Edits to a minibinder against a GNAT family acetyltransferase

The target is an acetyltransferase (GNAT) family protein from Pseudomonadota.

Target sequence: MDEKHAKQIAELLNEHNKLVVHYDAEKVLQSAENYLYEVTESGDVAACLELKRMQWYQFEVDHLTVHDDFLRRGYGQKLLDQAEKKAVTENGRLLQCTIRRDNAASEGLFAKCAFNRVGEFFYPLSGNNVGVWQKVISPAR

Starting binder sequence: STKEEEIALLQKQFRNFQKYLRFHYKVMLQLLKEDDPDSPEYQKNFKQFLKYLRKEYEEYRKMYLAALKKVRAR

Predicted structure:
Amino acid sequence: MDEKHAKQIAELLNEHNKLVVHYDAEKVLQSAENYLYEVTESGDVAACLELKRMQWYQFEVDHLTVHDDFLRRGYGQKLLDQAEKKAVTENGRLLQCTIRRDNAASEGLFAKCAFNRVGEFFYPLSGNNVGVWQKVISPAR
Amino acid sequence: STKEEEIALLQKQFRNFQKYLRFHYKVMLQLLKEDDPDSPEYQKNFKQFLKYLRKEYEEYRKMYLAALKKVRAR
């Protein structure tokens, strides 16, 4: 990951989060191995996500973000496919994410990618209903 | 909605979270049924999984108790 792309990833994260923590290129580069991203033919970041091992067999997809100018061009699905491939290579068996129930676009994308909502929680402090979505990527026999 | 109804809803939502944790435990057992439970690697990772579930439970429980306290104080 070069510094140009790290800066562009940081800008995407800051735009889509109401952050207590501000991201910059240095912070992104410190965890570069967790980021998956797609670039356009002009070399600019169109979309990113963070893939983290949570425990043993379980990986979490965090902050899947597509630049507003590149929505509905398949970047989100392409990144989720890459995240699954990477997780399988690293002996993952389960992908998990959380999606706010008012985010129909994200729920639709993850459902299209064969995730299933397996739980829903109310977070009293934020007032948000949040779904937990899972995909089995390497089932045991 | 009354204070009593708000408390009942919070309690139901905490029960739903606990159901999810039990479901996740069952998913883990299914995913790992062909692994050797006597191996040192299995035992180490199983302990880490239980710590993960406990952390998830305690974090939600703290939010639940804080919300309950706020409703009762009104």
């Amino acid at each position: 990951m070069d510094e140009k792309h790290a800066k562009q990833i940081a800008e995407l994260l800051n735009e889509h989060n109401k952050l207590v923590v501000h991201y910059d290129a240095e912070k992104v580069l410190q965890s570069a191995e967790n980021y998956l991203y797609e670039v356009t033919e002009s070399g600019d970041v169109a979309a990113c996500l963070e893939l983290k091992r949570m425990q043993w067999y379980q990986f979490e997809v965090d902050h899947l973000t597509v630049h507003d100018d590149f929505l509905r061009r398949g970047y989100g699905q392409k990144l989720l496919d890459q995240a699954e491939k990477k997780a399988v290579t690293e002996n993952g068996r389960l992908l998990q994410c959380t999606i706010r129930r008012d985010n129909a676009a994200s729920e639709g994308l993850f459902a299209k990618c064969a995730f299933n909502r397996v739980g829903e929680f109310f977070y009293p402090l934020s007032g948000n209903n949040v779904g937990v979505w899972q995909k089995v990527i390497s089932p045991a026999r | 909605s009354t204070k009593e109804e708000e408390i009942a809803l919070l309690q139901k939502q905490f029960r739903n979270f606990q159901k999810y944790l039990r479901f996740h435990y069952k998913v883990m057992l299914q995913l790992l049924k062909e692994d050797d439970p006597d191996s040192p690697e299995y035992q180490k990772n199983f302990k880490q999984f239980l710590k993960y579930l406990r952390k998830e439970y305690e974090e939600y429980r703290k939010m639940y108790l804080a919300a309950l306290k706020k409703v009762r104080a009104r």

All structures and outcomes described here come from computation rather than experiment.

The first trial changes F to M at position 17, in the binder's first helix, and binding should persist about unchanged. Methionine rests against target F121 just as phenylalanine does, which suggests that a flexible nonpolar chain can stand in for the ring. The starting design remains the incumbent, the best design so far and the base for the next edit.

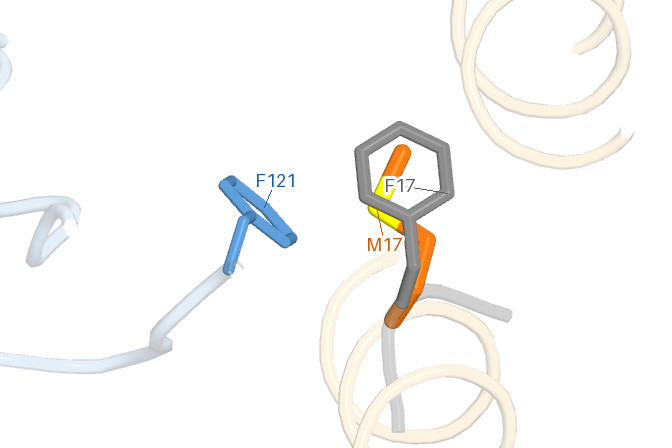
F to M at binder position 17 beside target F121, with the old side chain gray, the new one orange and the target blue. Only one of the repeated predictions is pictured each time, with dashes for its possible hydrogen bonds; the description keeps to bonds found in a majority of the models.

With L to W at position 31, in the first helix, the predicted interaction weakens. The leucine nestles against target Y57, R93 and V136 and has a backbone hydrogen bond with R93. The variant cannot be placed reliably on the target, so crowding by the larger side chain is only a possible cause. Leucine stays.

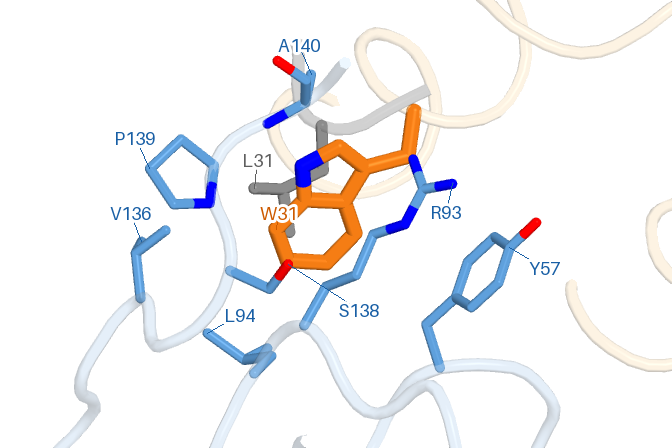
L to W at binder position 31, with target residues including Y57, R93 and V136.

The edit L to M at position 10, early in the first helix, roughly matches the incumbent in predicted binding. Leucine touches target P124, whereas methionine finds no lasting partner. That contact appears to contribute little, and the edit is not kept.

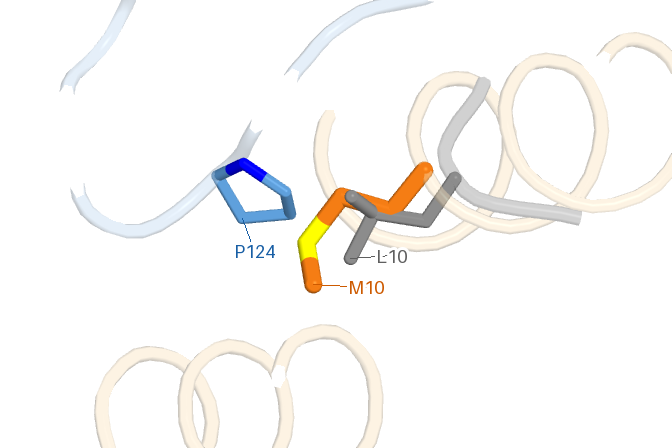
L to M at binder position 10, with target P124.

Together, Q to I at position 13 and H to Y at position 24 seem to diminish predicted affinity greatly. In the incumbent's first helix, Q13 lies against target F122 and H24 hydrogen bonds to target Q58. The variant has no dependable bound arrangement. The longer tyrosine may spoil the hydrogen bond, but either edit could be responsible, and both are dropped.

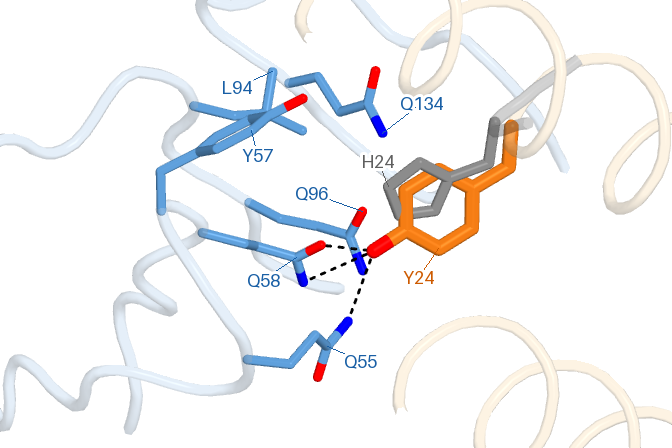
H to Y at binder position 24, with target residues including Y57, Q58 and Q96.

Changing F to V at position 23, in the first helix, is about neutral for modelled binding. Phenylalanine leans on target V118, which the shorter valine only grazes, and binder L10 also leaves target P124. A large side chain seems unnecessary here, though the incumbent stands.

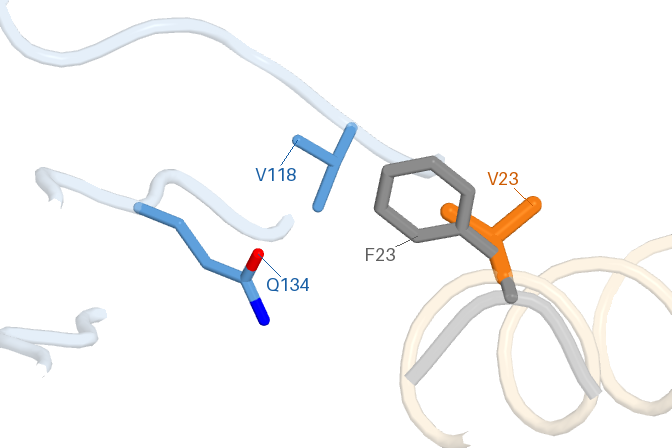
F to V at binder position 23, with target V118 and Q134.

According to the model, K to G at position 70 probably does not alter affinity. Neither residue holds a contact with the target from this site near the end of the second helix. Binder L10 again loses target P124 without evident cost. Lysine is retained.

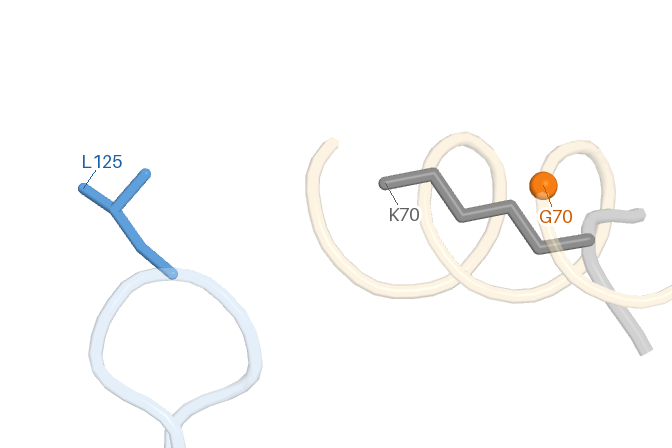
K to G at binder position 70, with target L125.

When F to Y at position 17 is applied, binding is expected to stay much the same. The ring still meets target F121, while binder L10 shifts from target P124 to F122. The added hydroxyl gains no hydrogen bond to the target, which may explain the lack of benefit. The edit is set aside.

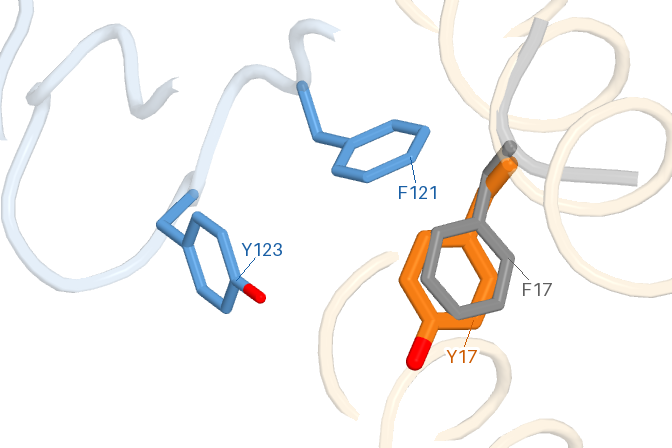
F to Y at binder position 17, with target F121 and Y123.

In the variant with Y to D at position 20 and Y to I at position 42, the computed interaction is much weaker. Binder Y20, in the first helix, hydrogen bonds to target Q96 and covers target F121 and V132. Binder Y42, in the second, meets target W56. The variant yields no trustworthy placement. Burying a charged aspartate against nonpolar residues would plausibly be costly, but the trial cannot separate the edits, and neither is kept.

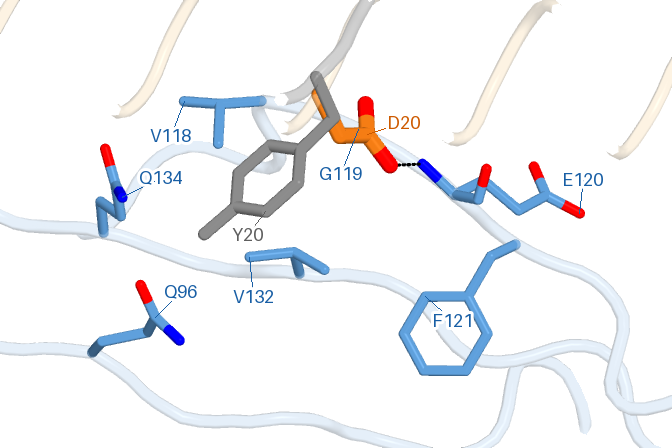
Y to D at binder position 20, with target residues including Q96, F121 and V132.

The edit K to D at position 33, late in the first helix, comes out level with the incumbent in the prediction. Lysine only brushes target A140, aspartate makes no persistent contact, and binder M28 parts from target Y57. The charge reversal seems tolerated at this peripheral site, but is not adopted.

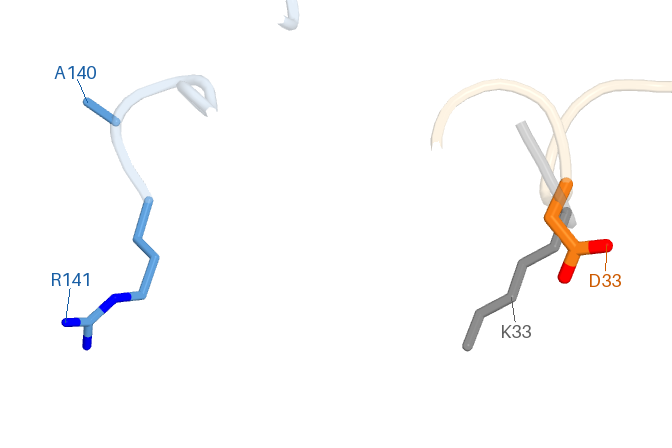
K to D at binder position 33, with target A140 and R141.

Combining F to R at position 17 with Y to F at position 60 appears to reduce modelled affinity. Arginine merely skims target E120, F121 and V132, where phenylalanine sat against F121. In the second helix, residue 60 gives up target Y123 and a hydrogen bond to the backbone of target F122, touching F121 instead. Binder Q13 gains a hydrogen bond to target N129, but binder Y20 and L32 lose target F121 and Y57, respectively. Either the charge beside a nonpolar patch or the missing hydroxyl could account for the decline. Both edits are discarded.

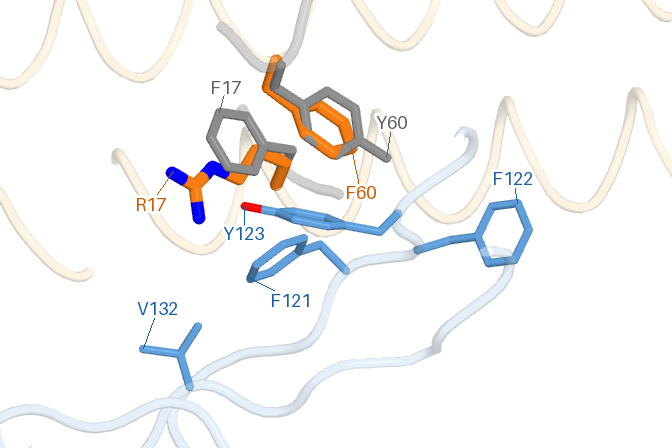
Y to F at binder position 60 and F to R at position 17, with target F121, F122, Y123 and V132.

Changing Y to N at position 42 helps predicted binding greatly. The small amide still contacts target W56, and the nearby interface rearranges. Binder M28 reaches W56 and binder D35 settles against target Y57 and R93. Binder L31 loses target V136 and its backbone hydrogen bond with R93, and binder L32 loses Y57. Removing the bulky ring may let this end of the binder seat better around the target's loops. This variant becomes the incumbent.

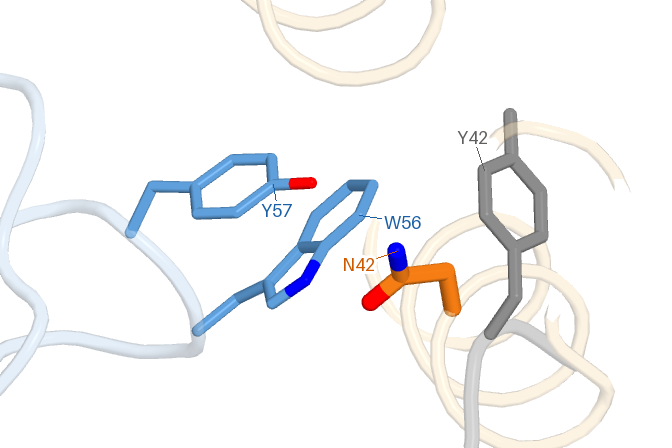
Y to N at binder position 42, with target W56 and Y57.

Per the model, N to Y at position 16 with Y to I at position 20 probably lowers affinity sharply. Residue 16, in the first helix, has only glancing contact with target E120 in either form. Isoleucine at 20 touches target G119, E120, F121 and V132, but lacks the tyrosine's contact with V118 and its hydrogen bond to Q96. Loss of the broad ring is a likely cause, although it is not tested alone. Neither edit goes forward.

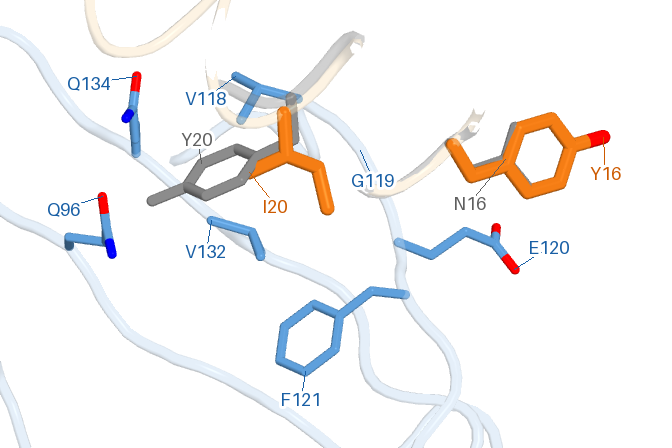
Y to I at binder position 20 and N to Y at position 16, with target residues including Q96, V118, E120 and F121.

With F to H at position 23, modelled binding should hold about steady. Histidine preserves the contact with target V118 and adds a hydrogen bond to target Q134. The bond may only repay the cost of taking polar groups out of water, and phenylalanine stays.

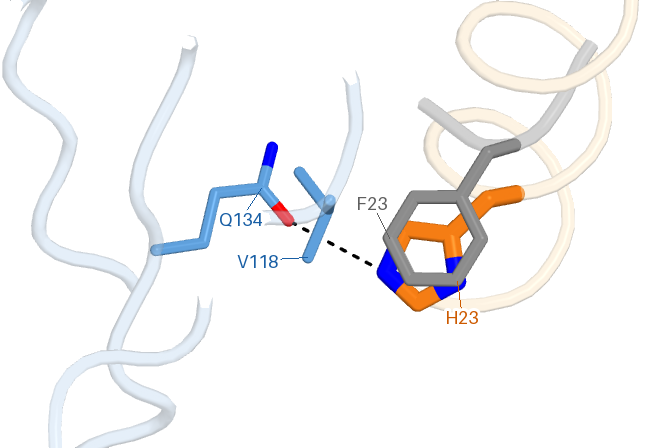
F to H at binder position 23, with target V118 and Q134.

In the variant carrying L to F at position 9 and Y to N at position 52, the predicted interaction strengthens. In the first helix, phenylalanine reaches target F122, where leucine had no stable contact. In the second, asparagine hydrogen bonds to target Q55, which the incumbent's tyrosine simply rests against. Ring against ring and amide with amide are both sensible pairings, and the credit cannot be divided. Both edits enter the incumbent.

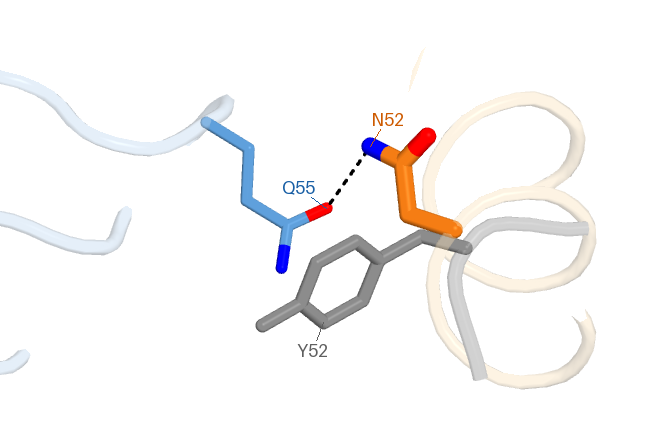
Y to N at binder position 52, with target Q55.

The edit Q to S at position 13 is computed to outperform the incumbent. Serine keeps the contact with target F122 and adds a hydrogen bond to its backbone, while binder Y60 gains target P124. A short hydroxyl side chain seems well suited to approaching the backbone of this strand. The edit is carried forward.

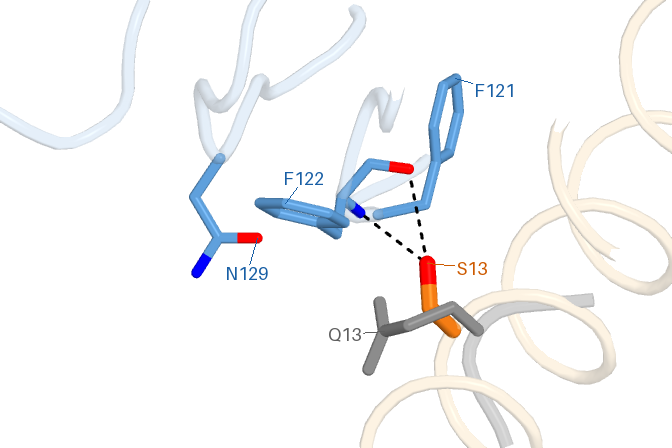
Q to S at binder position 13, with target F121, F122 and N129.

Changing F to W at position 23 seems to leave predicted affinity intact. Like histidine, tryptophan touches target V118 and hydrogen bonds to target Q134, though binder Y60 slips off target P124. Neither size nor an extra hydrogen bond appears to matter much here, and the incumbent is unchanged.

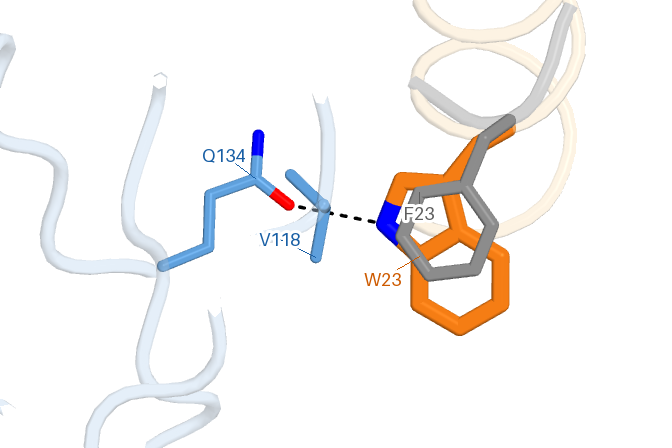
F to W at binder position 23, with target V118 and Q134.

The edit F to Y at position 49, in the second helix, is essentially neutral for computed binding. Tyrosine maintains the ring contact with target W56 and extends to target Q55, while binder Y60 loses target P124. These shifts may be minor or may cancel. The edit is not retained.

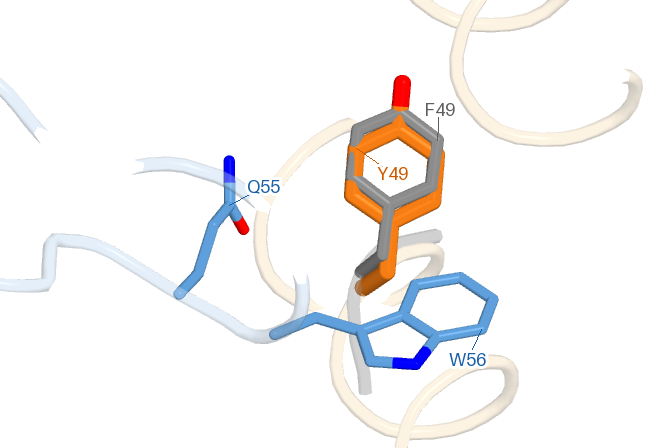
F to Y at binder position 49, with target Q55 and W56.

In the model, Y to W at position 20 probably makes little difference to affinity. Tryptophan covers the same target V118, G119, F121 and V132, reaches Q134, and touches Q96 without hydrogen bonding to it. Binder F49 loses target W56. Broad aromatic coverage thus seems able to do without the hydrogen bond. Tyrosine stays.

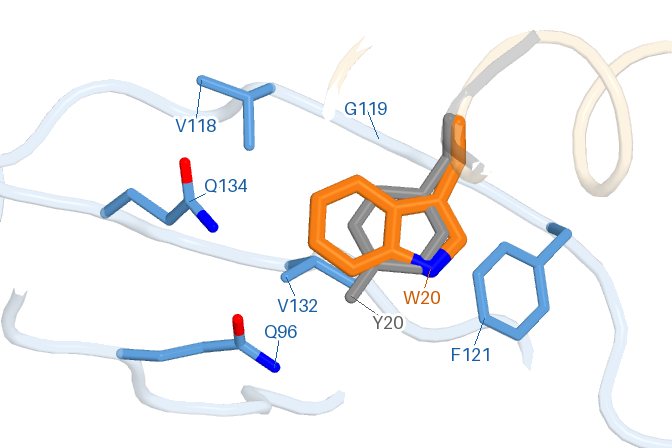
Y to W at binder position 20, with target Q96, V118, G119, F121, V132 and Q134.

The best design overall carries L to F at position 9, Q to S at position 13, and Y to N at positions 42 and 52. It is predicted to bind far better than the start, and its interface is modelled with confidence.

Final binder sequence: STKEEEIAFLQKSFRNFQKYLRFHYKVMLQLLKEDDPDSPENQKNFKQFLKNLRKEYEEYRKMYLAALKKVRAR

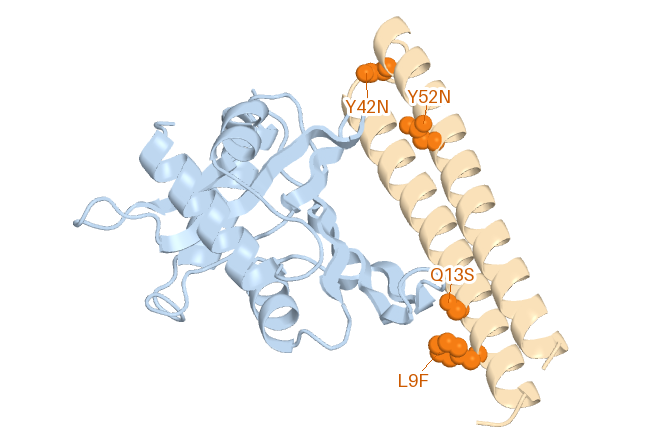
The whole final complex, with the target pale blue, the binder pale orange and the side chains that differ from the start as orange spheres.

Along the target's stretch from V118 to L125, the predictions favor nonpolar coverage combined with hydrogen bonds to the backbone. On the binder, that means a large aromatic residue at position 20, F, M or Y at 17, and the hydroxyl-bearing S13 and Y60 to engage the backbone of target F122. Binder F9 and L10 also lie against F122, and binder M63 and A67 meet the loop at target P124.

Around target W56, Y57 and R93, the predictions most clearly favor asparagine over tyrosine at binder position 42, where it hydrogen bonds to W56 in the final model. Binder M28, L31, L32, F46 and F49 supply the nonpolar surroundings. Binder D35 forms a salt bridge with target R93, and binder H24 and N52 hydrogen bond to target Q58 and Q55, respectively, although N52 is favored only as a pair with F9.

The predictions disfavor tryptophan at binder position 31. With less certainty, because these edits come in pairs, they also argue against D or I at 20, R at 17 with F at 60, and I at 13 with Y at 24. Binder positions 10, 23, 33, 49 and 70 tolerate the alternatives tried, with no clear predicted gain.